# Design review: a minibinder against a GatB/YqeY domain-containing protein

Target, from a Candidatus Troglogloeales bacterium: MEMQTRLLTEMKEAMKSGDGDRVSVIRLLRSAIKNKEIEKRPGIVKGQEQSLTEAEVLQVIASAVKQRKESIEIFLKENRSDLVDKEKKELAILESYLPKALSEEELNQIIKDAILKSGATTMKQMGDVMKLLMPKIMGKADGKQVSEMVRASLAH

Starting binder, 64 residues: ELERFFGSRFTPDEREFLRDMRGFLEKMSAEQLRRTLEILRNLRGFEVSPAFEAFFRELIRAAQ

Computed backbone of the complex, before any changes:
């Protein structure tokens, strides 16, 4: 598990350097990953643990990012700049563990290829296009942005 | 050794921490150990018991 090994290593380094914010974020992530592993196993079998795939770990991280962004929006509406600042620090640490986002050009090319492969020509076929796209864009692009770009492509 | 002396009074969270970090802690300087203890005291969801604090302070003393 490449990401989980990285998280443990970085937590140790953060402890040495005194970076308490990074330690806190990493412990929360490791706890979330552990909880997700328990949900994946319906029965309890001692000594047999099933690790999350790399994609599943990235989903846990992406969910934490989404939660921080939603909290920031709420705190901005409530004029709580002190809480916004705290959430932004945690957001930045979380985002450092996600893969680099696809450029608009890269995303557009992937969308065009998926449309060609699906044979989609109408909005009714958008679900077919999204099924082909999801493995390639997971964790690398905003789902709302992708949906809008696909819709625009199909409309022309 | 010190872990055996204090360990019966550690919380489950403290025991889990030591399973992950034991070898790493043994290599830390006294200053690094003091920083680590301060971080642990300020973590949400991690309670530093008196036994664990005593254990950690003896680690710091041994590293000086």

The site centers on a target helix carrying K12, M15 and K16, the turn at G18, and the following helix from G20 to K34. M15 and V23 offer nonpolar surface, the glycines allow a close approach, and lysines and arginines supply positive charge. The binder meets this site with its second and third helices and adjoining loops.

All structures and effects on binding described here are computed, not measured. Each variant is built on the best design so far and compared with it.

## The M15 patch and its borders

The first variant swaps F to V at position 17 and M to Y at position 28. Binder F17 rests on target M15, while binder M28 only grazes target M15 and K16. The pair is flagged as making little difference to predicted affinity and is not kept. V17 has no stable contact, but Y28 lies against target K16 and hydrogen bonds to the K12 backbone. Binder D20, R35 and T36 also add contacts, so gains and losses may cancel.

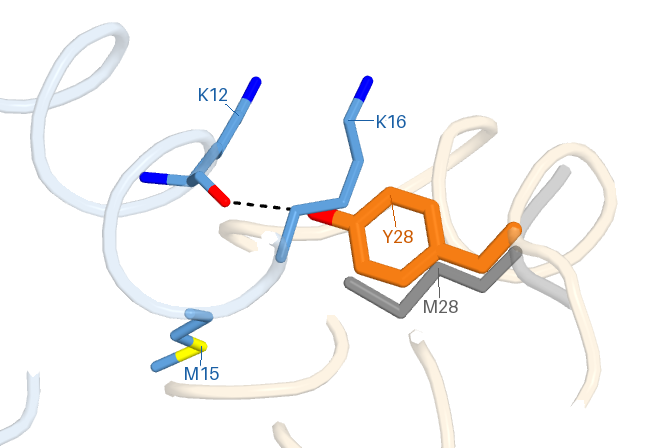
M to Y at position 28 near target K12, M15 and K16, with the old side chain gray, the new one orange and target residues blue. Throughout, dashed lines are the polar contacts of just the one model drawn; a bond that most other predictions lack is treated as absent in the text.

The swap of L to F at position 43 changes a binder loop residue that sits against target V23 and S24. The bottom line is poorer predicted binding. The variant cannot be placed reliably on the target; one possibility is that a rigid ring fits this helix surface less well than leucine.

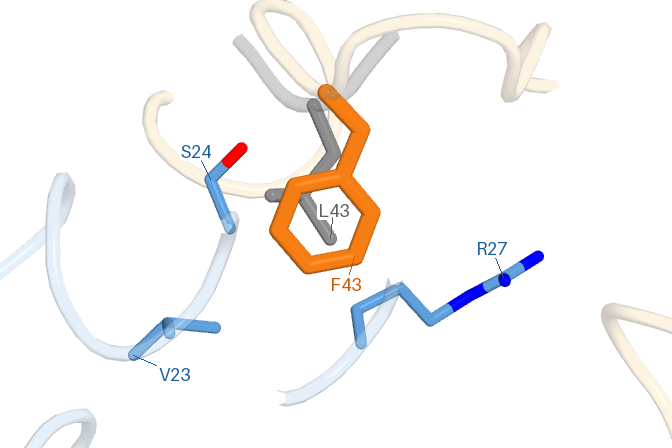
L to F at position 43 beside target V23, S24 and R27.

In the binder's second helix, E to L at position 16 replaces the salt-bridge partner of target K34. Predicted affinity falls. The bound arrangement is uncertain, but leucine cannot pair with a lysine's charge, which is the likely cost.

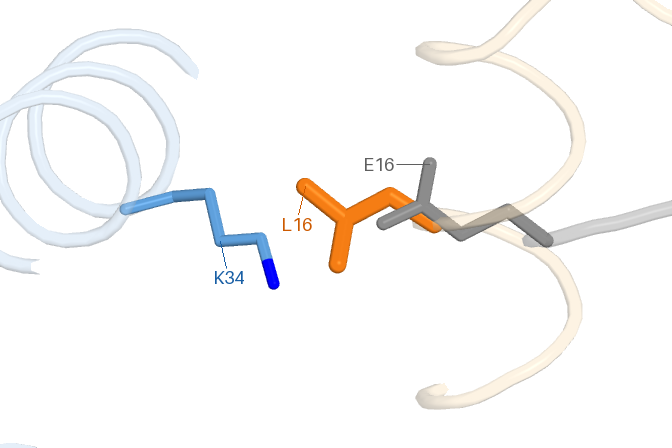
E to L at position 16 beside target K34.

On the same helix, D to Q at position 13 alters a residue with no lasting target contact. Once it is introduced, the modelled interaction strengthens, and this becomes the best design so far. Q13 makes no lasting contact either, though binder M28 now settles against target K16 and binder R35 against target G18. Any benefit appears indirect, and the contacts do not reveal how it arises.

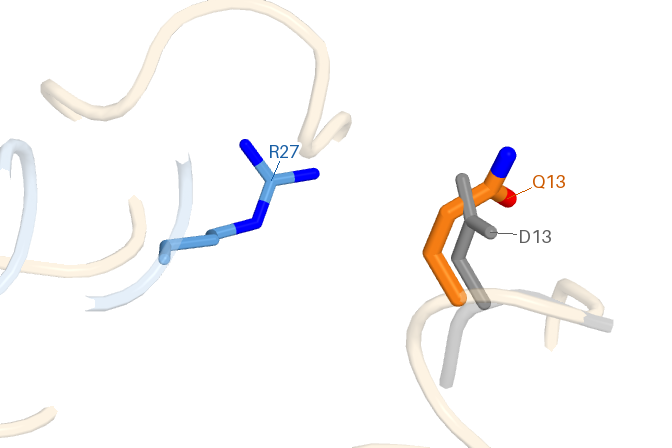
D to Q at position 13, shown with target R27.

With Q13 carried forward, the next swap is R to E at position 44. Binder R44 hydrogen bonds through its backbone to target R27 and lies near the like charge of target K86. The swap is flagged for a large predicted affinity loss. No dependable binding geometry emerges, and the contacts leave the result unexplained, since charge alone would favor glutamate near a lysine.

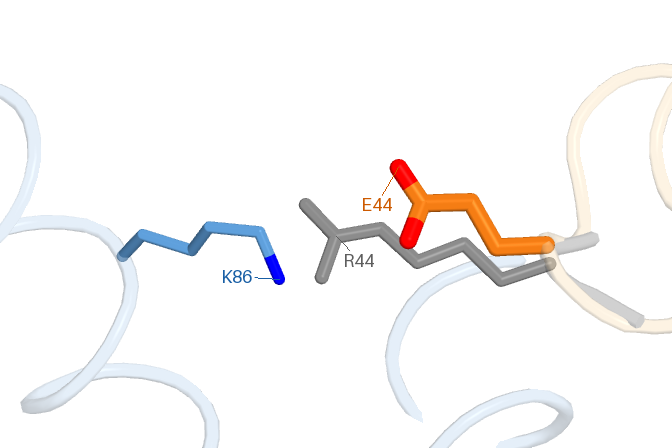
R to E at position 44 near target K86, overlaid on the earlier design's pose.

## The lysines and the glycine turn

One variant pairs E to I at position 16 with F to M at position 24. Binder E16 bridges to target K34, and binder F24 leans on target K12 and K16. The computed verdict is much poorer binding. M24 touches target K12, M15 and K16, but I16 has no stable partner, binder Q32 leaves target K16, and binder R35 loses its hold on the K16 backbone and G18. The missing salt bridge probably contributes, as it seems to with leucine.

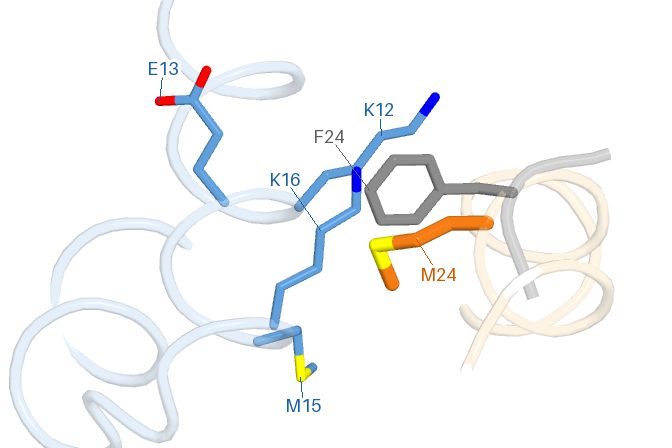
F to M at position 24 among target K12, E13, M15 and K16.

Another combines F to M at position 17 with R to Y at position 35. Binder F17 contacts target M15, while binder R35 touches target G18 and hydrogen bonds to the K16 backbone. Predicted affinity drops sharply, with no trustworthy pose. Arginine suits the exposed carbonyls at a helix end, and tyrosine may substitute poorly, though neither swap is isolated.

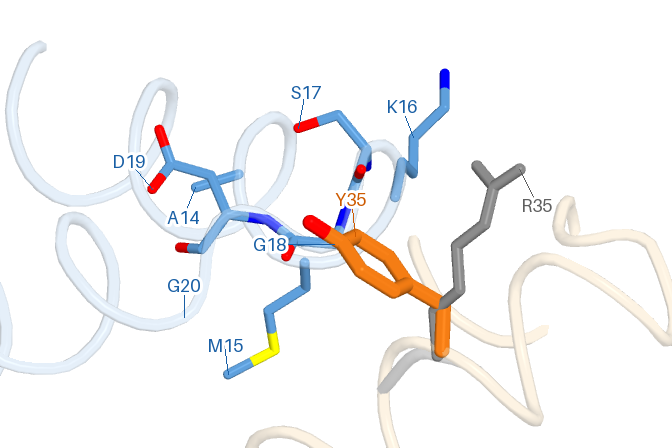
R to Y at position 35 against target A14 through G20, overlaid on the earlier design's pose.

The swaps E to D at position 16 and F to Y at position 17 alter the partners of target K34 and M15, respectively. With both in place, the modelled interaction weakens greatly. New contacts cannot be assigned with confidence. Aspartate may fall short of the lysine despite keeping the charge, or the tyrosine hydroxyl may be awkward in a nonpolar spot.

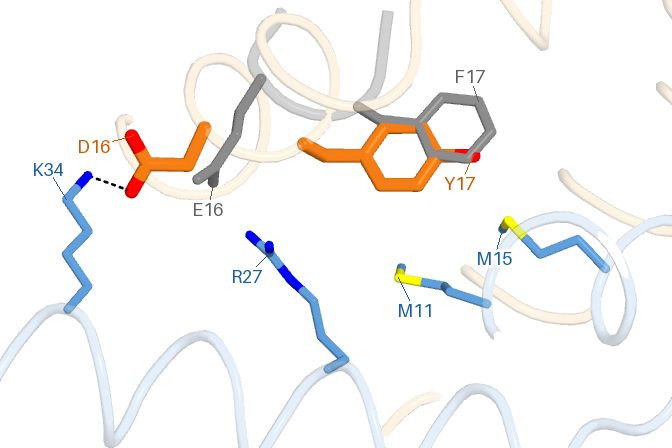
E to D at position 16 and F to Y at position 17 near target M11, M15, R27 and K34.

Next, F to L at position 17 accompanies I to K at position 39. Both original residues touch target M15, and binder I39 also covers target G18, G20 and V23. The flag here is a steep loss of predicted affinity. The complex is not reliably modelled, but burying a lysine against this uncharged patch is a plausible penalty.

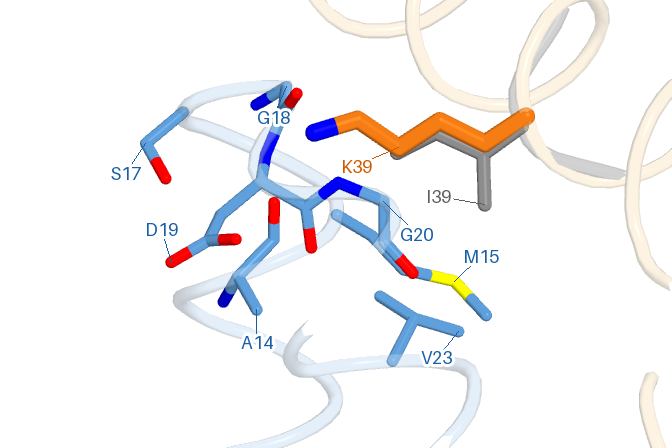
I to K at position 39 near target M15, G18, G20 and V23, overlaid on the earlier design's pose.

A broader variant swaps F to Y at position 24, Q to D at position 32 and R to L at position 35. All the original residues engage target K16, with binder F24 also reaching target K12 and binder R35 reaching target G18. The upshot is far poorer predicted binding, without a clear docking position. Leucine cannot make arginine's side-chain hydrogen bonds, which may explain part of the loss.

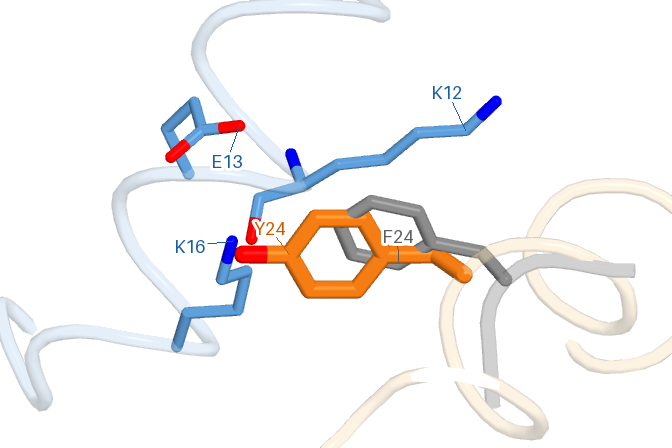
F to Y at position 24 near target K12, E13 and K16, overlaid on the earlier design's pose.

The swap of F to D at position 24 comes with I to V at position 39. Binder F24 lies along target K12 and K16, and binder I39 spans target M15, G18, G20 and V23. Predicted affinity rises, and both swaps join Q13 in the best design so far. D24 touches target K12 and forms a salt bridge with it. V39 gives up M15 but keeps its other partners, while binder R35 shifts its packing from target G18 to K16 and S17. The new charge pair is a likely contributor, though its share cannot be separated from valine's.

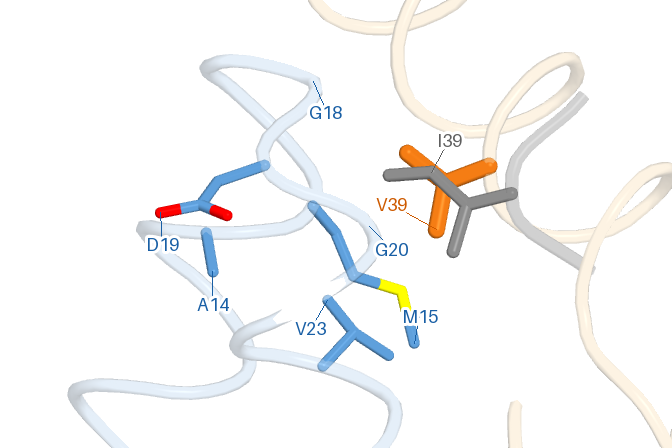
I to V at position 39 beside target M15, G18, G20 and V23.

## From the turn to R27

On that background, a variant swaps R to F at position 35, L to F at position 40 and F to I at position 46. The old residues touch target K16 and S17, target M15, and target R27, respectively. Once these swaps are made, the computed interaction becomes much weaker, and its geometry is uncertain. The added rings may crowd the turn, or the loss may come from removing the arginine or the ring at binder position 46.

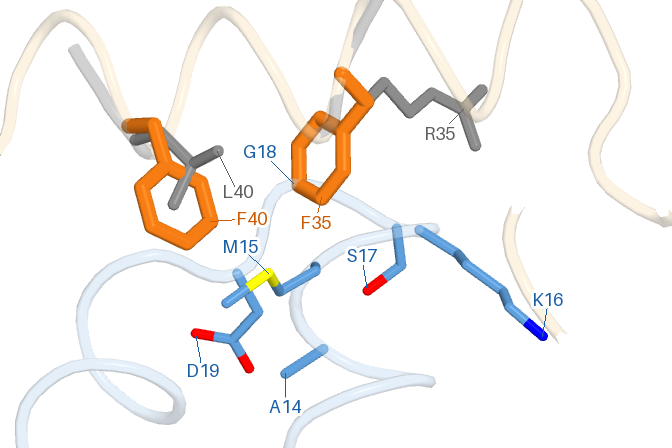
R to F at position 35 and L to F at position 40 near target A14 through D19, overlaid on the earlier design's pose.

Taken alone, F to L at position 46 replaces the binder ring that lies against target R27. This is flagged as a predicted affinity loss. L46 only brushes R27, suggesting that a flat aromatic face suits the arginine better than a smaller, branched side chain.

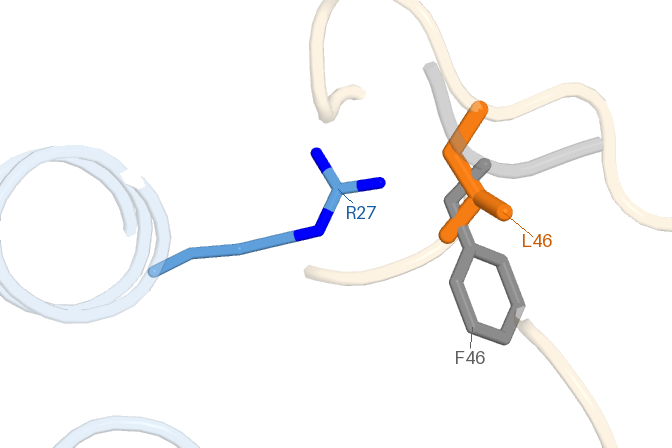
F to L at position 46 beside target R27.

The next pair is E to M at position 16 and R to T at position 35, replacing the bridge to target K34 and the contact with target K16 and S17. The net prediction is much poorer binding, with no settled pose. Methionine lacks the charge and threonine the reach of the originals, so both ends of the site may suffer.

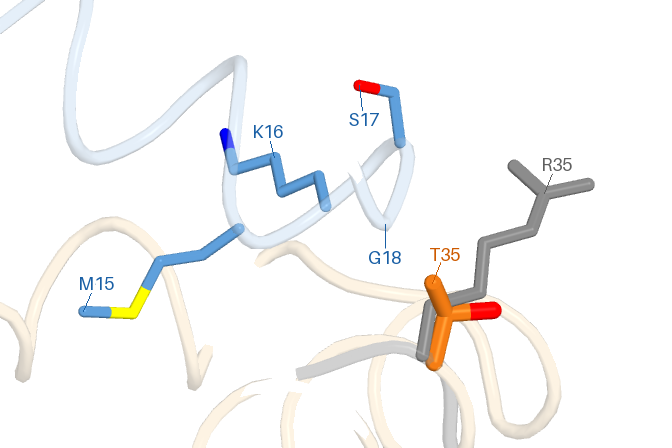
R to T at position 35 near target M15 through G18, overlaid on the earlier design's pose.

Another variant swaps M to L at position 28, R to F at position 35 and F to Y at position 46. Binder M28 meets target K16, binder R35 meets target K16 and S17, and binder F46 meets target R27. Predicted affinity falls steeply. Without a reliable structure the cause stays open, though replacing R35 is a feature shared with several earlier losses.

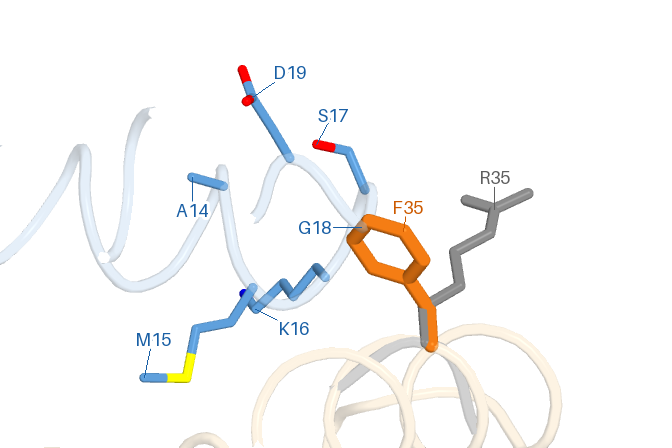
R to F at position 35 near target A14 through D19, overlaid on the earlier design's pose.

The swaps L to K at position 40 and L to V at position 43 change one leucine resting on target M15 and another spanning target V23, S24 and R27. Together they greatly weaken the modelled interaction, leaving the binder's placement unresolved. Lysine may put charge into nonpolar packing, while valine may be too short to span the same surface.

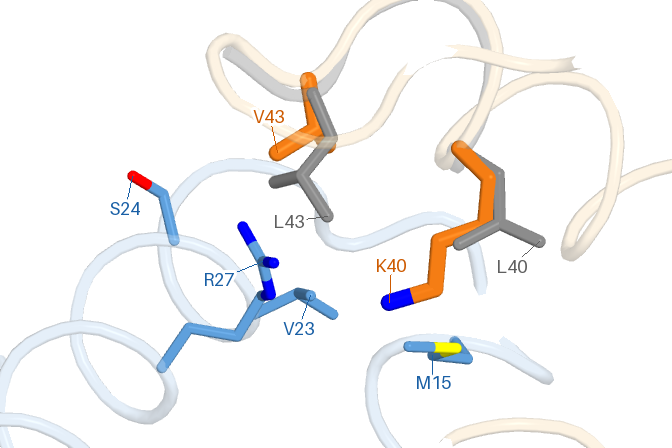
L to K at position 40 and L to V at position 43 near target M15, V23, S24 and R27, overlaid on the earlier design's pose.

## Around target K16

In the binder's third helix, Q to E at position 32 is paired with R to D at position 35. Both original residues touch target K16, and R35 also touches target S17. The prediction flags a large affinity loss and offers no dependable pose. Acids might seem suited to a lysine-rich site, but aspartate could sit poorly near the backbone carbonyls ending the target helix.

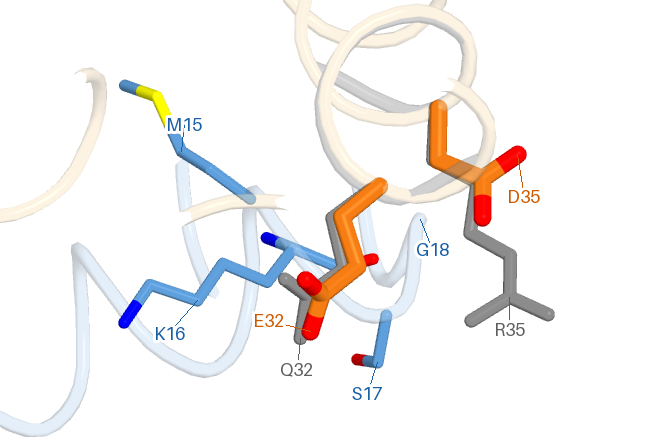
Q to E at position 32 and R to D at position 35 near target M15 through G18, overlaid on the earlier design's pose.

Combining E to D at position 16 with R to E at position 35 shortens the partner of target K34 and reverses the charge beside target K16 and S17. The bottom line is far poorer predicted binding. The new contacts are unknown, but the result fits a preference for glutamate's reach at binder position 16, arginine at position 35, or both.

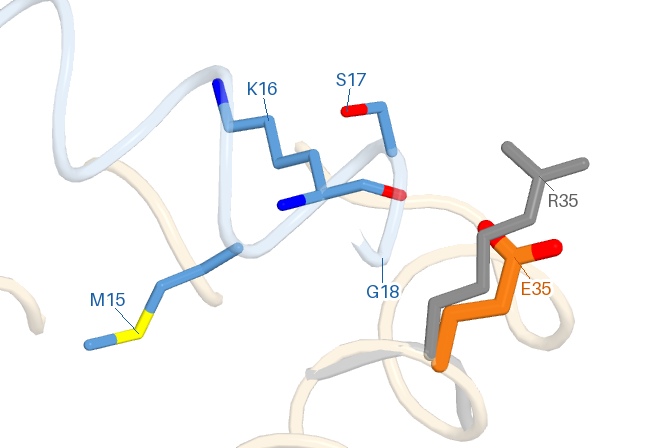
R to E at position 35 near target M15 through G18, overlaid on the earlier design's pose.

A further variant swaps E to S at position 1, M to W at position 28 and Q to E at position 32. Binder E1 has no stable target contact, while binder M28 and Q32 both lie against target K16. Predicted affinity improves, and all three swaps are kept. W28 reaches both target K12 and K16, E32 stays against K16, and S1 has no lasting partner. Binder D24 loses its packing against K12 but retains the salt bridge. The broad indole may cover the lysine chains better, and E32 may add favorable charge, but no swap can be credited alone.

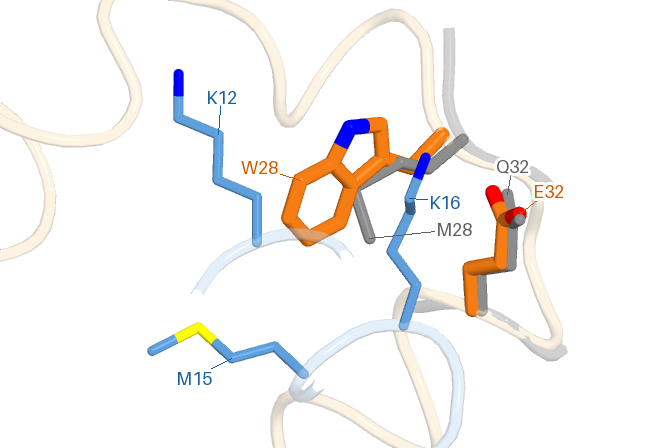
M to W at position 28 and Q to E at position 32 beside target K12, M15 and K16.

## The whole interface

Best design overall: SLERFFGSRFTPQEREFLRDMRGDLEKWSAEELRRTLEVLRNLRGFEVSPAFEAFFRELIRAAQ

It carries S1, Q13, D24, W28, E32 and V39. Its predicted binding is far better than that of the starting design, and its interface is modelled with confidence.

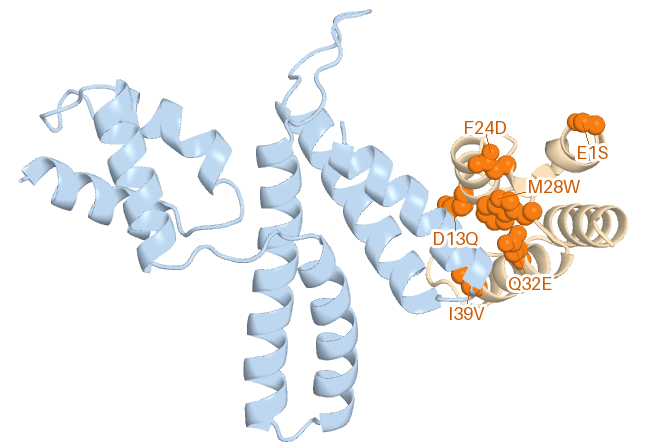
The final complex, with the target pale blue, the binder pale orange and side chains that differ from the start as orange spheres.

The predictions favor a nonpolar center with specifically placed charges around it. Binder F17 and T36 cover target M15, a compact aliphatic residue such as V39 fits over the glycine turn, and binder L43 spans target V23, S24 and R27. At the edge, binder E16 pairs with target K34, D24 with target K12, and D20, which is never varied, with target R30. Binder W28 offers a broad ring to target K12 and K16, with glutamate accepted nearby at position 32. Phenylalanine is favored over leucine at binder position 46, although it is not among the final model's contacts.

The predictions also favor keeping binder R35 at the end of the target helix: every variant replacing it fares far worse, though each carries other swaps too. Single swaps argue against leucine at binder position 16, phenylalanine at 43 and especially glutamate at 44. Combined swaps suggest, less firmly, avoiding a shorter acid at position 16 and lysine at 39 or 40. Even on this positively charged site, the predicted value of an acidic side chain depends on where it sits and what it replaces.